# An antibody Fv against a MoaD/ThiS family protein

The binder covered a largely hydrophobic surface of a bacterial MoaD/ThiS family protein, spanning helices, strands and loops, including the C-terminal tail.

Target: MAKVIIPFPLRKYAGNRREVIIDGDNLKETMELLLRQYPGLETINHDSALLSIFINNRLIRTGSEKWDTFILNNEDEIALIIPIAGG

Starting Fv: VH: QVQLVQSGAEVKKPGSSVKVSCKASGGDFRKMGISWVRQAPGQGLEWMGSILRIFGLTNYAQKFQGRVTITADESTSTAYMELSSLRSEDTAVYYCARLDKFAFDHWGQGTLVTVSS VL: DIQMTQSPSSVSASVGDRVTITCRASQGVNELLNWYQQKPGKAPKLLIYAADELESGVPSRFSGSGSGTDFTLTISSLQPEDFATYYCQQTMSSFTFGQGTKVEIK

Structure prediction before any mutation:
Amino acid sequence: MAKVIIPFPLRKYAGNRREVIIDGDNLKETMELLLRQYPGLETINHDSALLSIFINNRLIRTGSEKWDTFILNNEDEIALIIPIAGG
Amino acid sequence: QVQLVQSGAEVKKPGSSVKVSCKASGGDFRKMGISWVRQAPGQGLEWMGSILRIFGLTNYAQKFQGRVTITADESTSTAYMELSSLRSEDTAVYYCARLDKFAFDHWGQGTLVTVSS
Amino acid sequence: DIQMTQSPSSVSASVGDRVTITCRASQGVNELLNWYQQKPGKAPKLLIYAADELESGVPSRFSGSGSGTDFTLTISSLQPEDFATYYCQQTMSSFTFGQGTKVEIK
């Protein structure tokens, strides 16, 4: 199970939650399951160029076509970062 | 390929406002992040704010909060930056830039705004 | 805002020299650090993004390194066309730029 940290501007599409727990085996499956639970997050599939993904504070530098290569363990942390969302 | 073309140079008086346009071509404007950066004569680069239309987000640097308004018109693929209450310190070249993967990978040509009485 | 401090403010170097420019963030920015080149009268040009990723079309003599708070741009063998001012930029929170480093060719 991985913890997905939702950037502030997208929390309105994720039940106003800062983080959600998703039981996926890799990054690709986890992102797909996240979108099934919170369809309002659809923009993260359309524009990965404006969304950065970190696993345990390490930047994912590949496109979505290689997300199945990132195997997730229990307690792994996936941070979704939108430019300009910081404060 | 993406191109950003800005409006022409302007001369303004203190206390007035300026609105600079940035027309985008060669990409999907709806999915572009557009940022505004200024550079005073002999000075460095200063981020003013950005608009990400796909996320419905506009964010401004704290220094410009309350004086800057960034908007976009999807029908004309044009972003705008308006700076109000101008003073001489606002004399600068104003750039628009496309935000991609947390980087500004395409820049407009710049718009000189001169504020003088 | 995260402050970015570049060092040195300027450097005068010969063609073929190795030039190193550093950038320090006031707080951690992970790998979210870019480098730009700006020539007089021109818009900035992206050189490096995500600390060490070379932008398409940028010569391989440019490289970036670092993470967290300390970052380095290196020009391995300075060329006449590398006369410019170089800026770092963090993109973790806002988009603050360093103050710039002017590289002058002798």

All structures were computed, and so was every judgment of whether a swap helped binding. Binder residues carry HC or LC for the heavy or light chain, numbered sequentially along each. Unprefixed residues are the target's.

## 1. HC L57T and HC D100H

Summary for HC L57T with HC D100H: a predicted setback. In CDR-H2, HC Leu57 had rested against Pro9, while HC Asp100 in CDR-H3 only grazed Ala49. The candidate gave no reliable structure. A shorter, more polar threonine may have covered the proline poorly, but the swaps could not be separated.

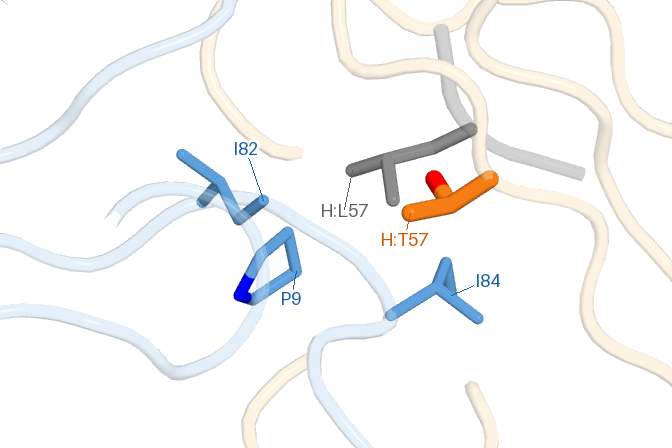
HC L57T near Pro9, Ile82 and Ile84, with the old side chain gray, the new one orange and target residues blue. Here and below, any dashes link polar atoms that lie close in one sampled model; the discussion ignores those that don't recur across predictions.

## 2. HC F102I and LC N30S

It would seem that HC F102I with LC N30S left predicted affinity lower. HC Phe102 had lain against Ser52 on a target strand, and LC Asn30 had brushed Phe54 and Asn57. Losing the broad aromatic face was a possible cause, although the new contacts could not be modelled with confidence.

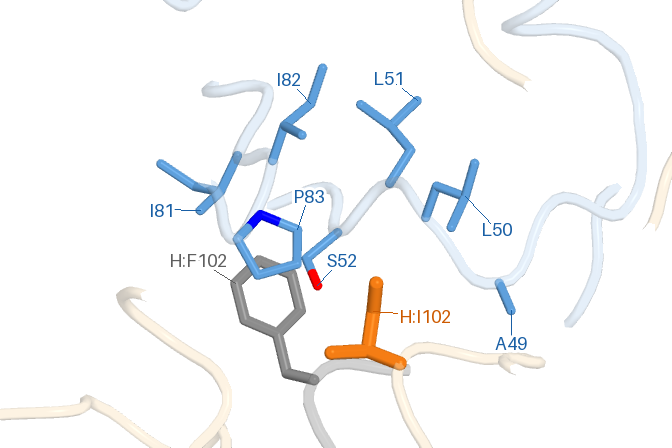
HC F102I beside Ser52, Ile81, Ile82 and Pro83.

## 3. LC F95W

Through LC F95W the binder was modified, and its predicted affinity fell. LC Phe95 in CDR-L3 had sat against Pro83 and Ile84 of the tail. The larger indole may have fitted poorly in these surroundings, but no dependable structure showed how.

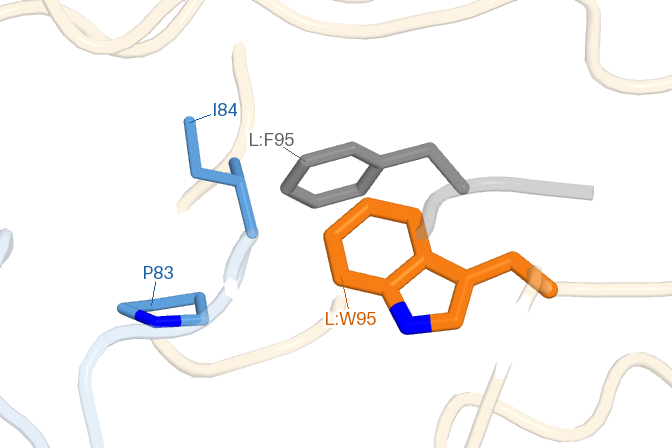
LC F95W beside Pro83 and Ile84.

## 4. HC F102Y and LC N30I

Applied together, HC F102Y and LC N30I were predicted to be detrimental to binding. One added a hydroxyl to the ring against Ser52, and the other removed a polar amide near Phe54 and Asn57. The binding geometry was uncertain. Since both pairings at these positions lost, either original residue could have been the important one.

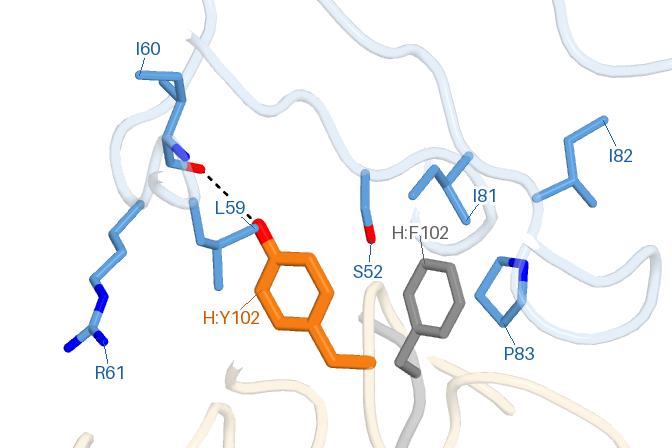
HC F102Y near Ser52, Leu59, Arg61 and Ile81.

## 5. HC I54N and LC D52H

With HC I54N and LC D52H in place, the candidate underperformed the best design so far in the prediction. HC Ile54 had made a nonpolar contact with Thr43, and LC Asp52 a salt bridge with Arg61. The swaps removed a hydrophobic side chain and a negative charge at once, and no trustworthy model showed which mattered.

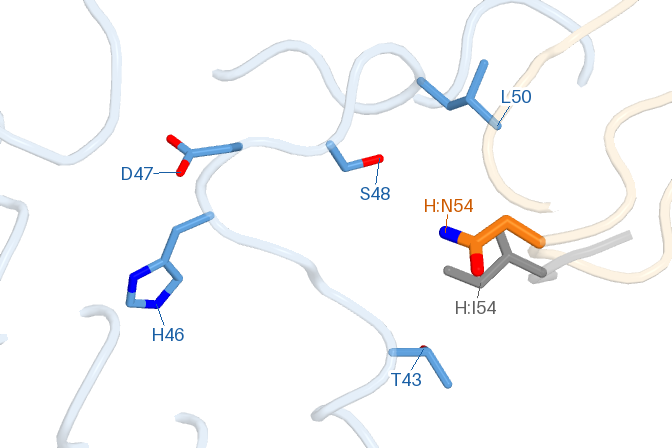
HC I54N near Thr43, His46 and Leu50.

## 6. HC S50L and HC F55V

With HC S50L and HC F55V, computed binding came out weaker than for the best design so far. HC Ser50 had adjoined Ile84, and HC Phe55 had reached Leu10, Thr43, Leu50 and Ile82. Valine was probably too short to span that patch, or leucine may have crowded the tail. The structure remained unresolved.

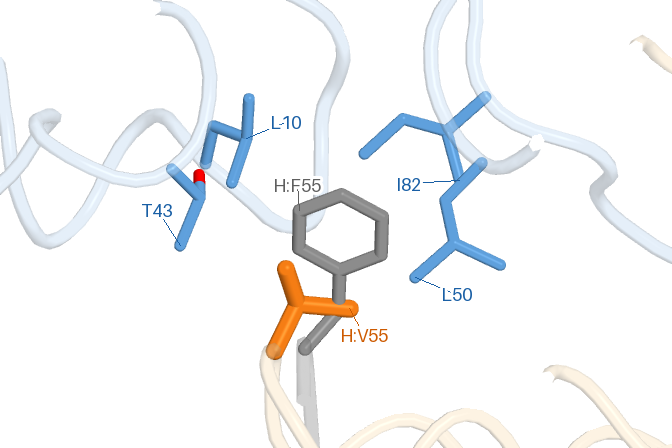
HC F55V facing Leu10, Thr43, Leu50 and Ile82.

## 7. HC K101T

Summary for HC K101T: a neutral change in predicted binding. HC Lys101 had formed a backbone-to-backbone hydrogen bond with Ala49. Such a bond needs no particular side chain, which may explain the tolerance, though the model was too uncertain to confirm it survived. Lysine stayed.

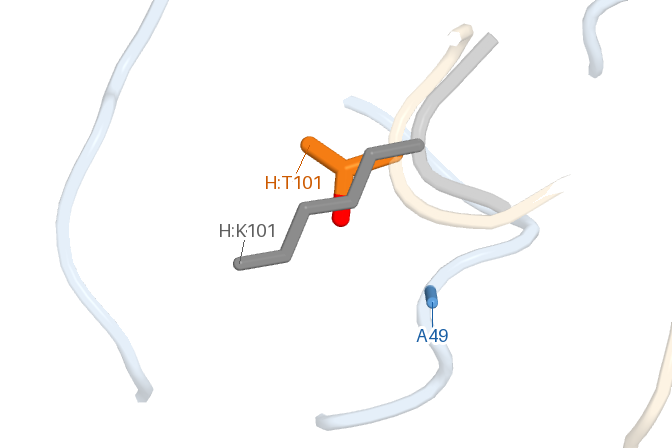
HC K101T beside Ala49.

## 8. HC S50T and HC L99I

It would seem that HC S50T with HC L99I left predicted affinity where it was. HC Thr50 still met Ile84, and HC Ile99 kept the leucine's contacts with Leu50 and Pro83. These conservative swaps reached nothing new and were not kept.

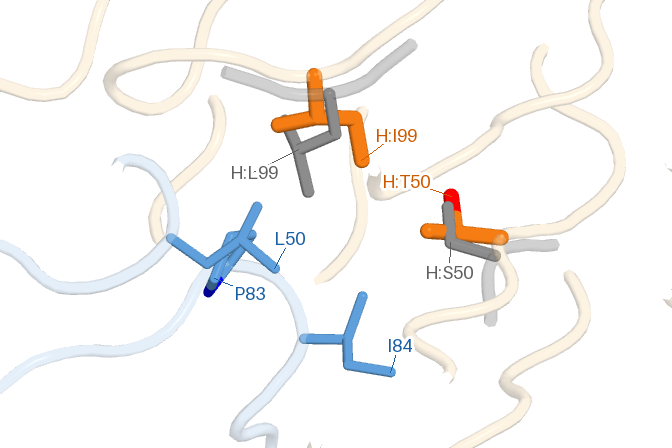
HC L99I and HC S50T against Leu50, Pro83 and Ile84.

## 9. LC F95Y

The swap LC F95Y modified the binder, and its predicted affinity fell. No credible structure emerged to compare with the phenylalanine's contacts at Pro83 and Ile84. Tyrosine and tryptophan had now both lost on the starting design, suggesting that it accommodated a larger ring poorly.

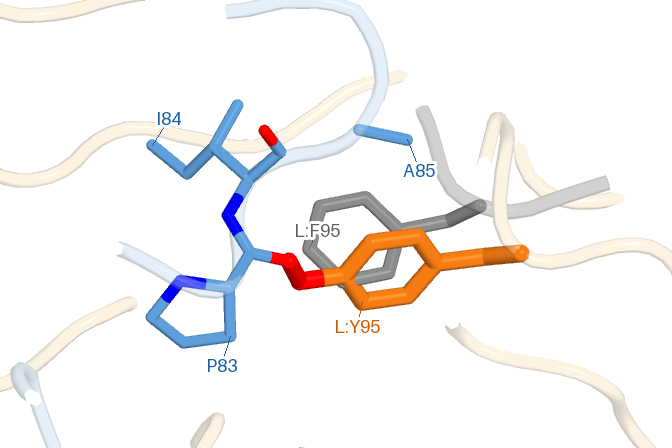
LC F95Y beside Pro83, Ile84 and Ala85.

## 10. HC N59D

Applied to this binder, HC N59D was predicted to be beneficial for binding. HC Asn59 had touched Ile84 and hydrogen-bonded to its backbone. Aspartate kept the touch but bonded to the backbone of Ala85, as did LC Ser94, while HC Ser50 and LC Phe95 lost contact with Ile84.

A carboxylate is a good acceptor for an exposed backbone NH, so the tail may have been held in a more favorable position. This candidate became the best design so far.

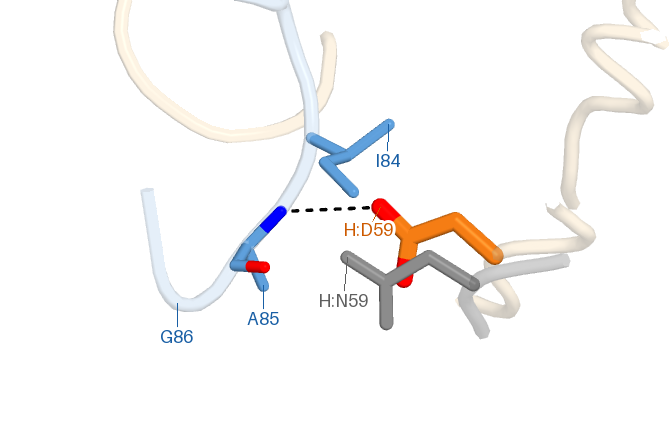
HC N59D beside Ile84, Ala85 and Gly86.

## 11. HC F55W and LC E31V

With HC F55W and LC E31V in place, the candidate was predicted to outperform the best design so far. HC Phe55 had been touching Thr43, Leu50 and Ile82, and the larger tryptophan also reached Leu10 and Leu51. LC Val31 gave up the glutamate's hydrogen bond to the Leu59 backbone but stayed against that residue.

Elsewhere, HC Trp47 and HC Asp59 settled against Ala85, and HC Leu52 against Pro83. HC Phe102 and LC Leu32 left Leu59, and LC Ser94 lost its bond to Ala85. Better hydrophobic coverage plausibly outweighed the losses, though neither swap was tested alone. Both were carried forward.

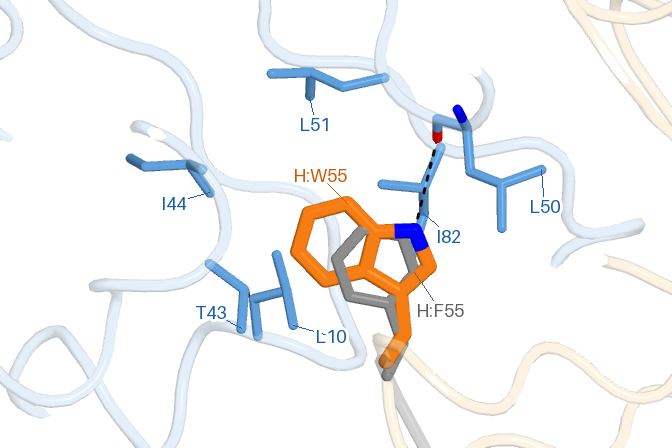
HC F55W among Leu10, Thr43, Leu50, Leu51 and Ile82.

## 12. LC D52Q and LC E53D

With LC D52Q and LC E53D, computed binding came out stronger than for the best design so far. Both CDR-L2 acids had formed salt bridges with Arg61. Afterward, the shorter LC Asp53 kept one, and neutral LC Gln52 lay against the arginine. HC Lys31 lost contact with His46, and HC Trp55 with Leu51.

The contacts did not readily explain the gain, but one acid appeared sufficient for Arg61. Both swaps were retained.

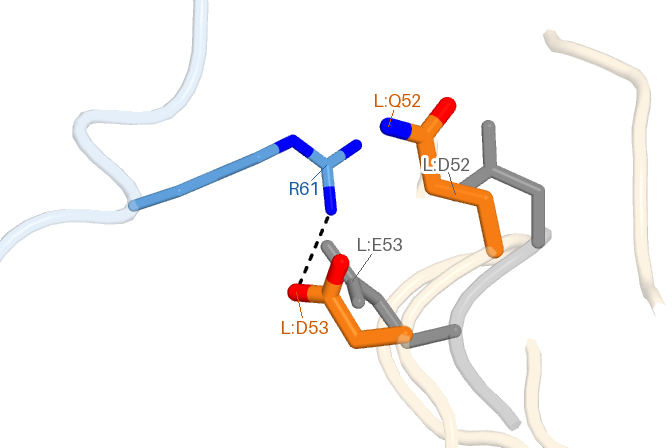
LC E53D and LC D52Q around Arg61.

## 13. LC S94A

Summary for LC S94A: a neutral change, as modelled. Serine and alanine alike only skimmed Ala85, so the hydroxyl seemed dispensable at this stage. HC Leu99 lost its contact with Leu50, and the swap was not adopted.

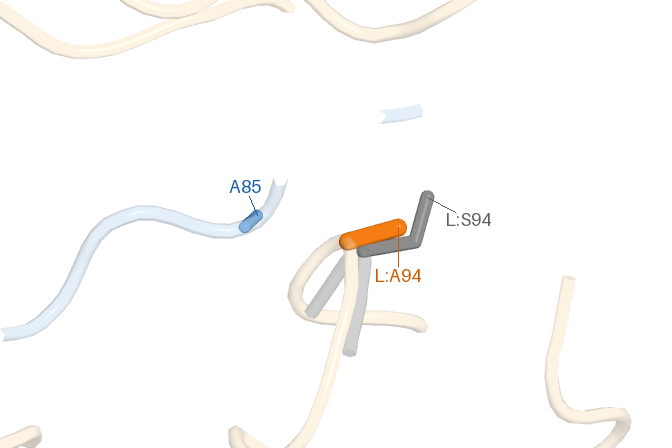
LC S94A beside Ala85.

## 14. LC S94A and LC F95W

It would seem that LC S94A with LC F95W left predicted affinity unchanged. LC Ala94 went from the serine's slight touch to a backbone-to-backbone hydrogen bond with Ala85. LC Trp95 covered Pro83, Ile84 and Ala85, where phenylalanine had met only Pro83, and HC Asp59 gained a bond to the Gly86 backbone.

However, HC Leu99 left Leu50 and HC Asp100 left Ala49, perhaps offsetting the gains along the tail. Neither swap was kept.

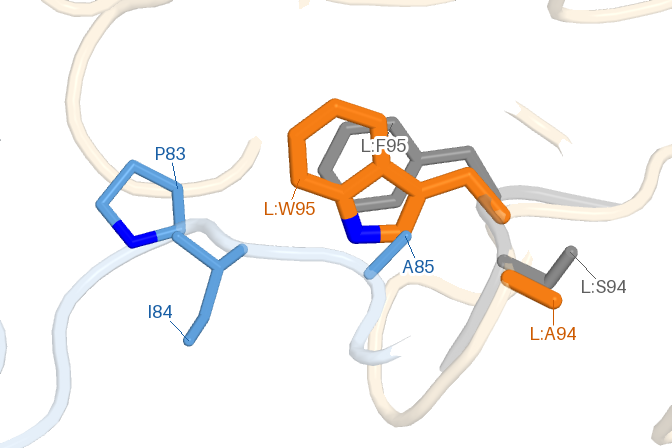
LC F95W and LC S94A along Pro83, Ile84 and Ala85.

## 15. HC L57Y

Through HC L57Y the binder was altered, and its predicted affinity dropped. Tyrosine met Pro9 and Ile84 just as leucine had, while HC Leu99 and HC Asp100 lost Leu50 and Ala49. Those losses also occurred in a neutral candidate, so they did not explain the drop. Leucine may simply have suited this nonpolar spot better in size and shape.

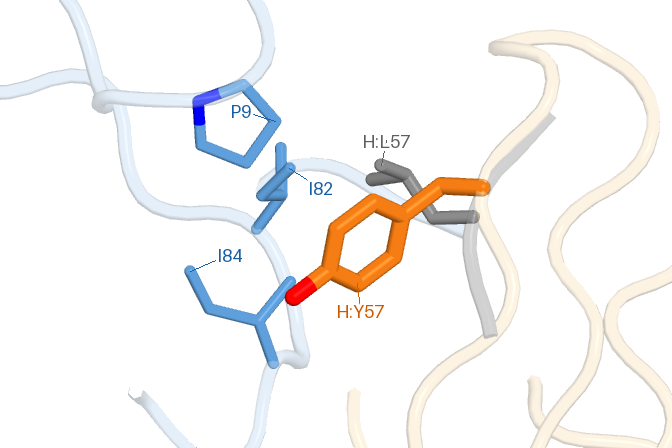
HC L57Y near Pro9, Ile82 and Ile84.

## 16. LC F95W

Applied alone to the best design so far, LC F95W was predicted to be neutral for binding. The indole extended the contact from Pro83 to Ile84 and Ala85, while CDR-H3 again lost its contacts from HC Leu99 to Leu50 and HC Asp100 to Ala49. The same swap had hurt the starting design, so the intervening changes had apparently made it tolerable. It was not adopted.

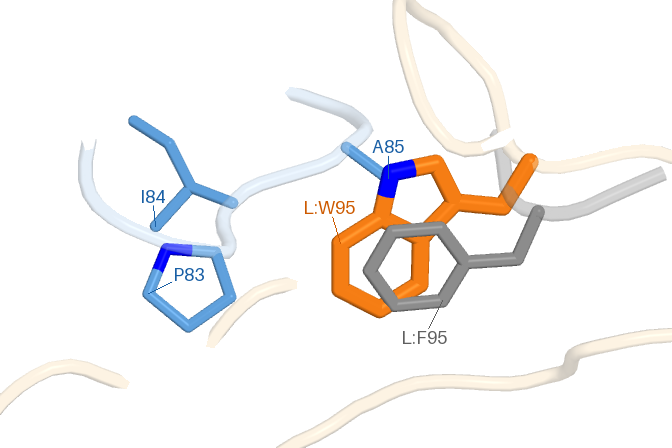
LC F95W against Pro83, Ile84 and Ala85.

## 17. HC D100H and LC F95W

With HC D100H and LC F95W in place, the candidate matched the best design so far in predicted binding. HC His100 touched Ala49 as aspartate had, suggesting that this contact needed no negative charge. LC Trp95 again spread from Pro83 to Ile84 and Ala85, and LC Ser94 gained a backbone-to-backbone bond with Ala85. Neither swap was carried forward.

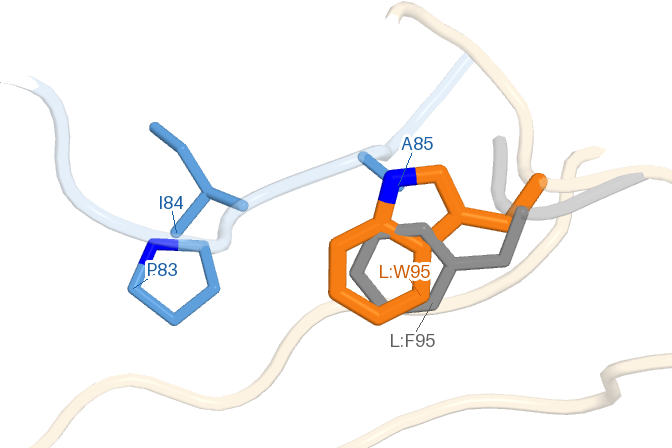
LC F95W alongside Pro83, Ile84 and Ala85.

## The best design and what the predictions favored

Candidate 12 was the best overall, carrying HC F55W, HC N59D, LC E31V, LC D52Q and LC E53D. It was predicted to bind far better than the starting Fv, with moderate confidence in the modelled interface.

Final Fv: VH: QVQLVQSGAEVKKPGSSVKVSCKASGGDFRKMGISWVRQAPGQGLEWMGSILRIWGLTDYAQKFQGRVTITADESTSTAYMELSSLRSEDTAVYYCARLDKFAFDHWGQGTLVTVSS VL: DIQMTQSPSSVSASVGDRVTITCRASQGVNVLLNWYQQKPGKAPKLLIYAAQDLESGVPSRFSGSGSGTDFTLTISSLQPEDFATYYCQQTMSSFTFGQGTKVEIK

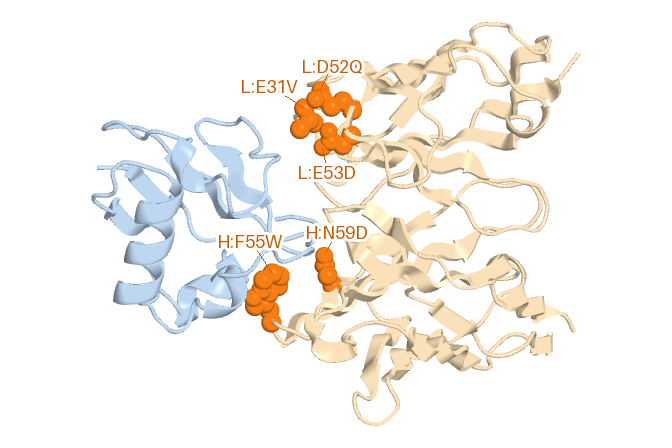
The whole final complex, with the target pale blue, the binder pale orange and side chains that differ from the start as orange spheres.

The predictions favored a hydrophobic center led by CDR-H2. A large aromatic, HC Trp55, covered Leu10, Leu50 and Ile82 and hydrogen-bonded to Thr43. Around it, aliphatic side chains at HC 52, 54, 57 and 99 met Pro9, Thr43, Leu50, Pro83 and Ile84, while HC Phe102 lay across Ser52 and Ile81 to Pro83.

At the edges, they favored an acceptor for the tail backbone, with HC Asp59 the only gain traced to a single swap. Arg61 was best served by LC Asp53 beside neutral LC Gln52. Nonpolar LC Val31 and LC Leu32 met Leu59 and Phe54, and LC Asn30 bonded to the Asn57 backbone.

The predictions argued against tyrosine at HC 57 and, on the starting design, larger rings at LC 95. Less certainly, because the swaps came in pairs, they discouraged shrinking HC 55, placing small polar residues at HC 54 or 57, enlarging HC 50 to leucine, and replacing HC Phe102 or LC Asn30. Further tail contacts from CDR-L3 brought no predicted gain.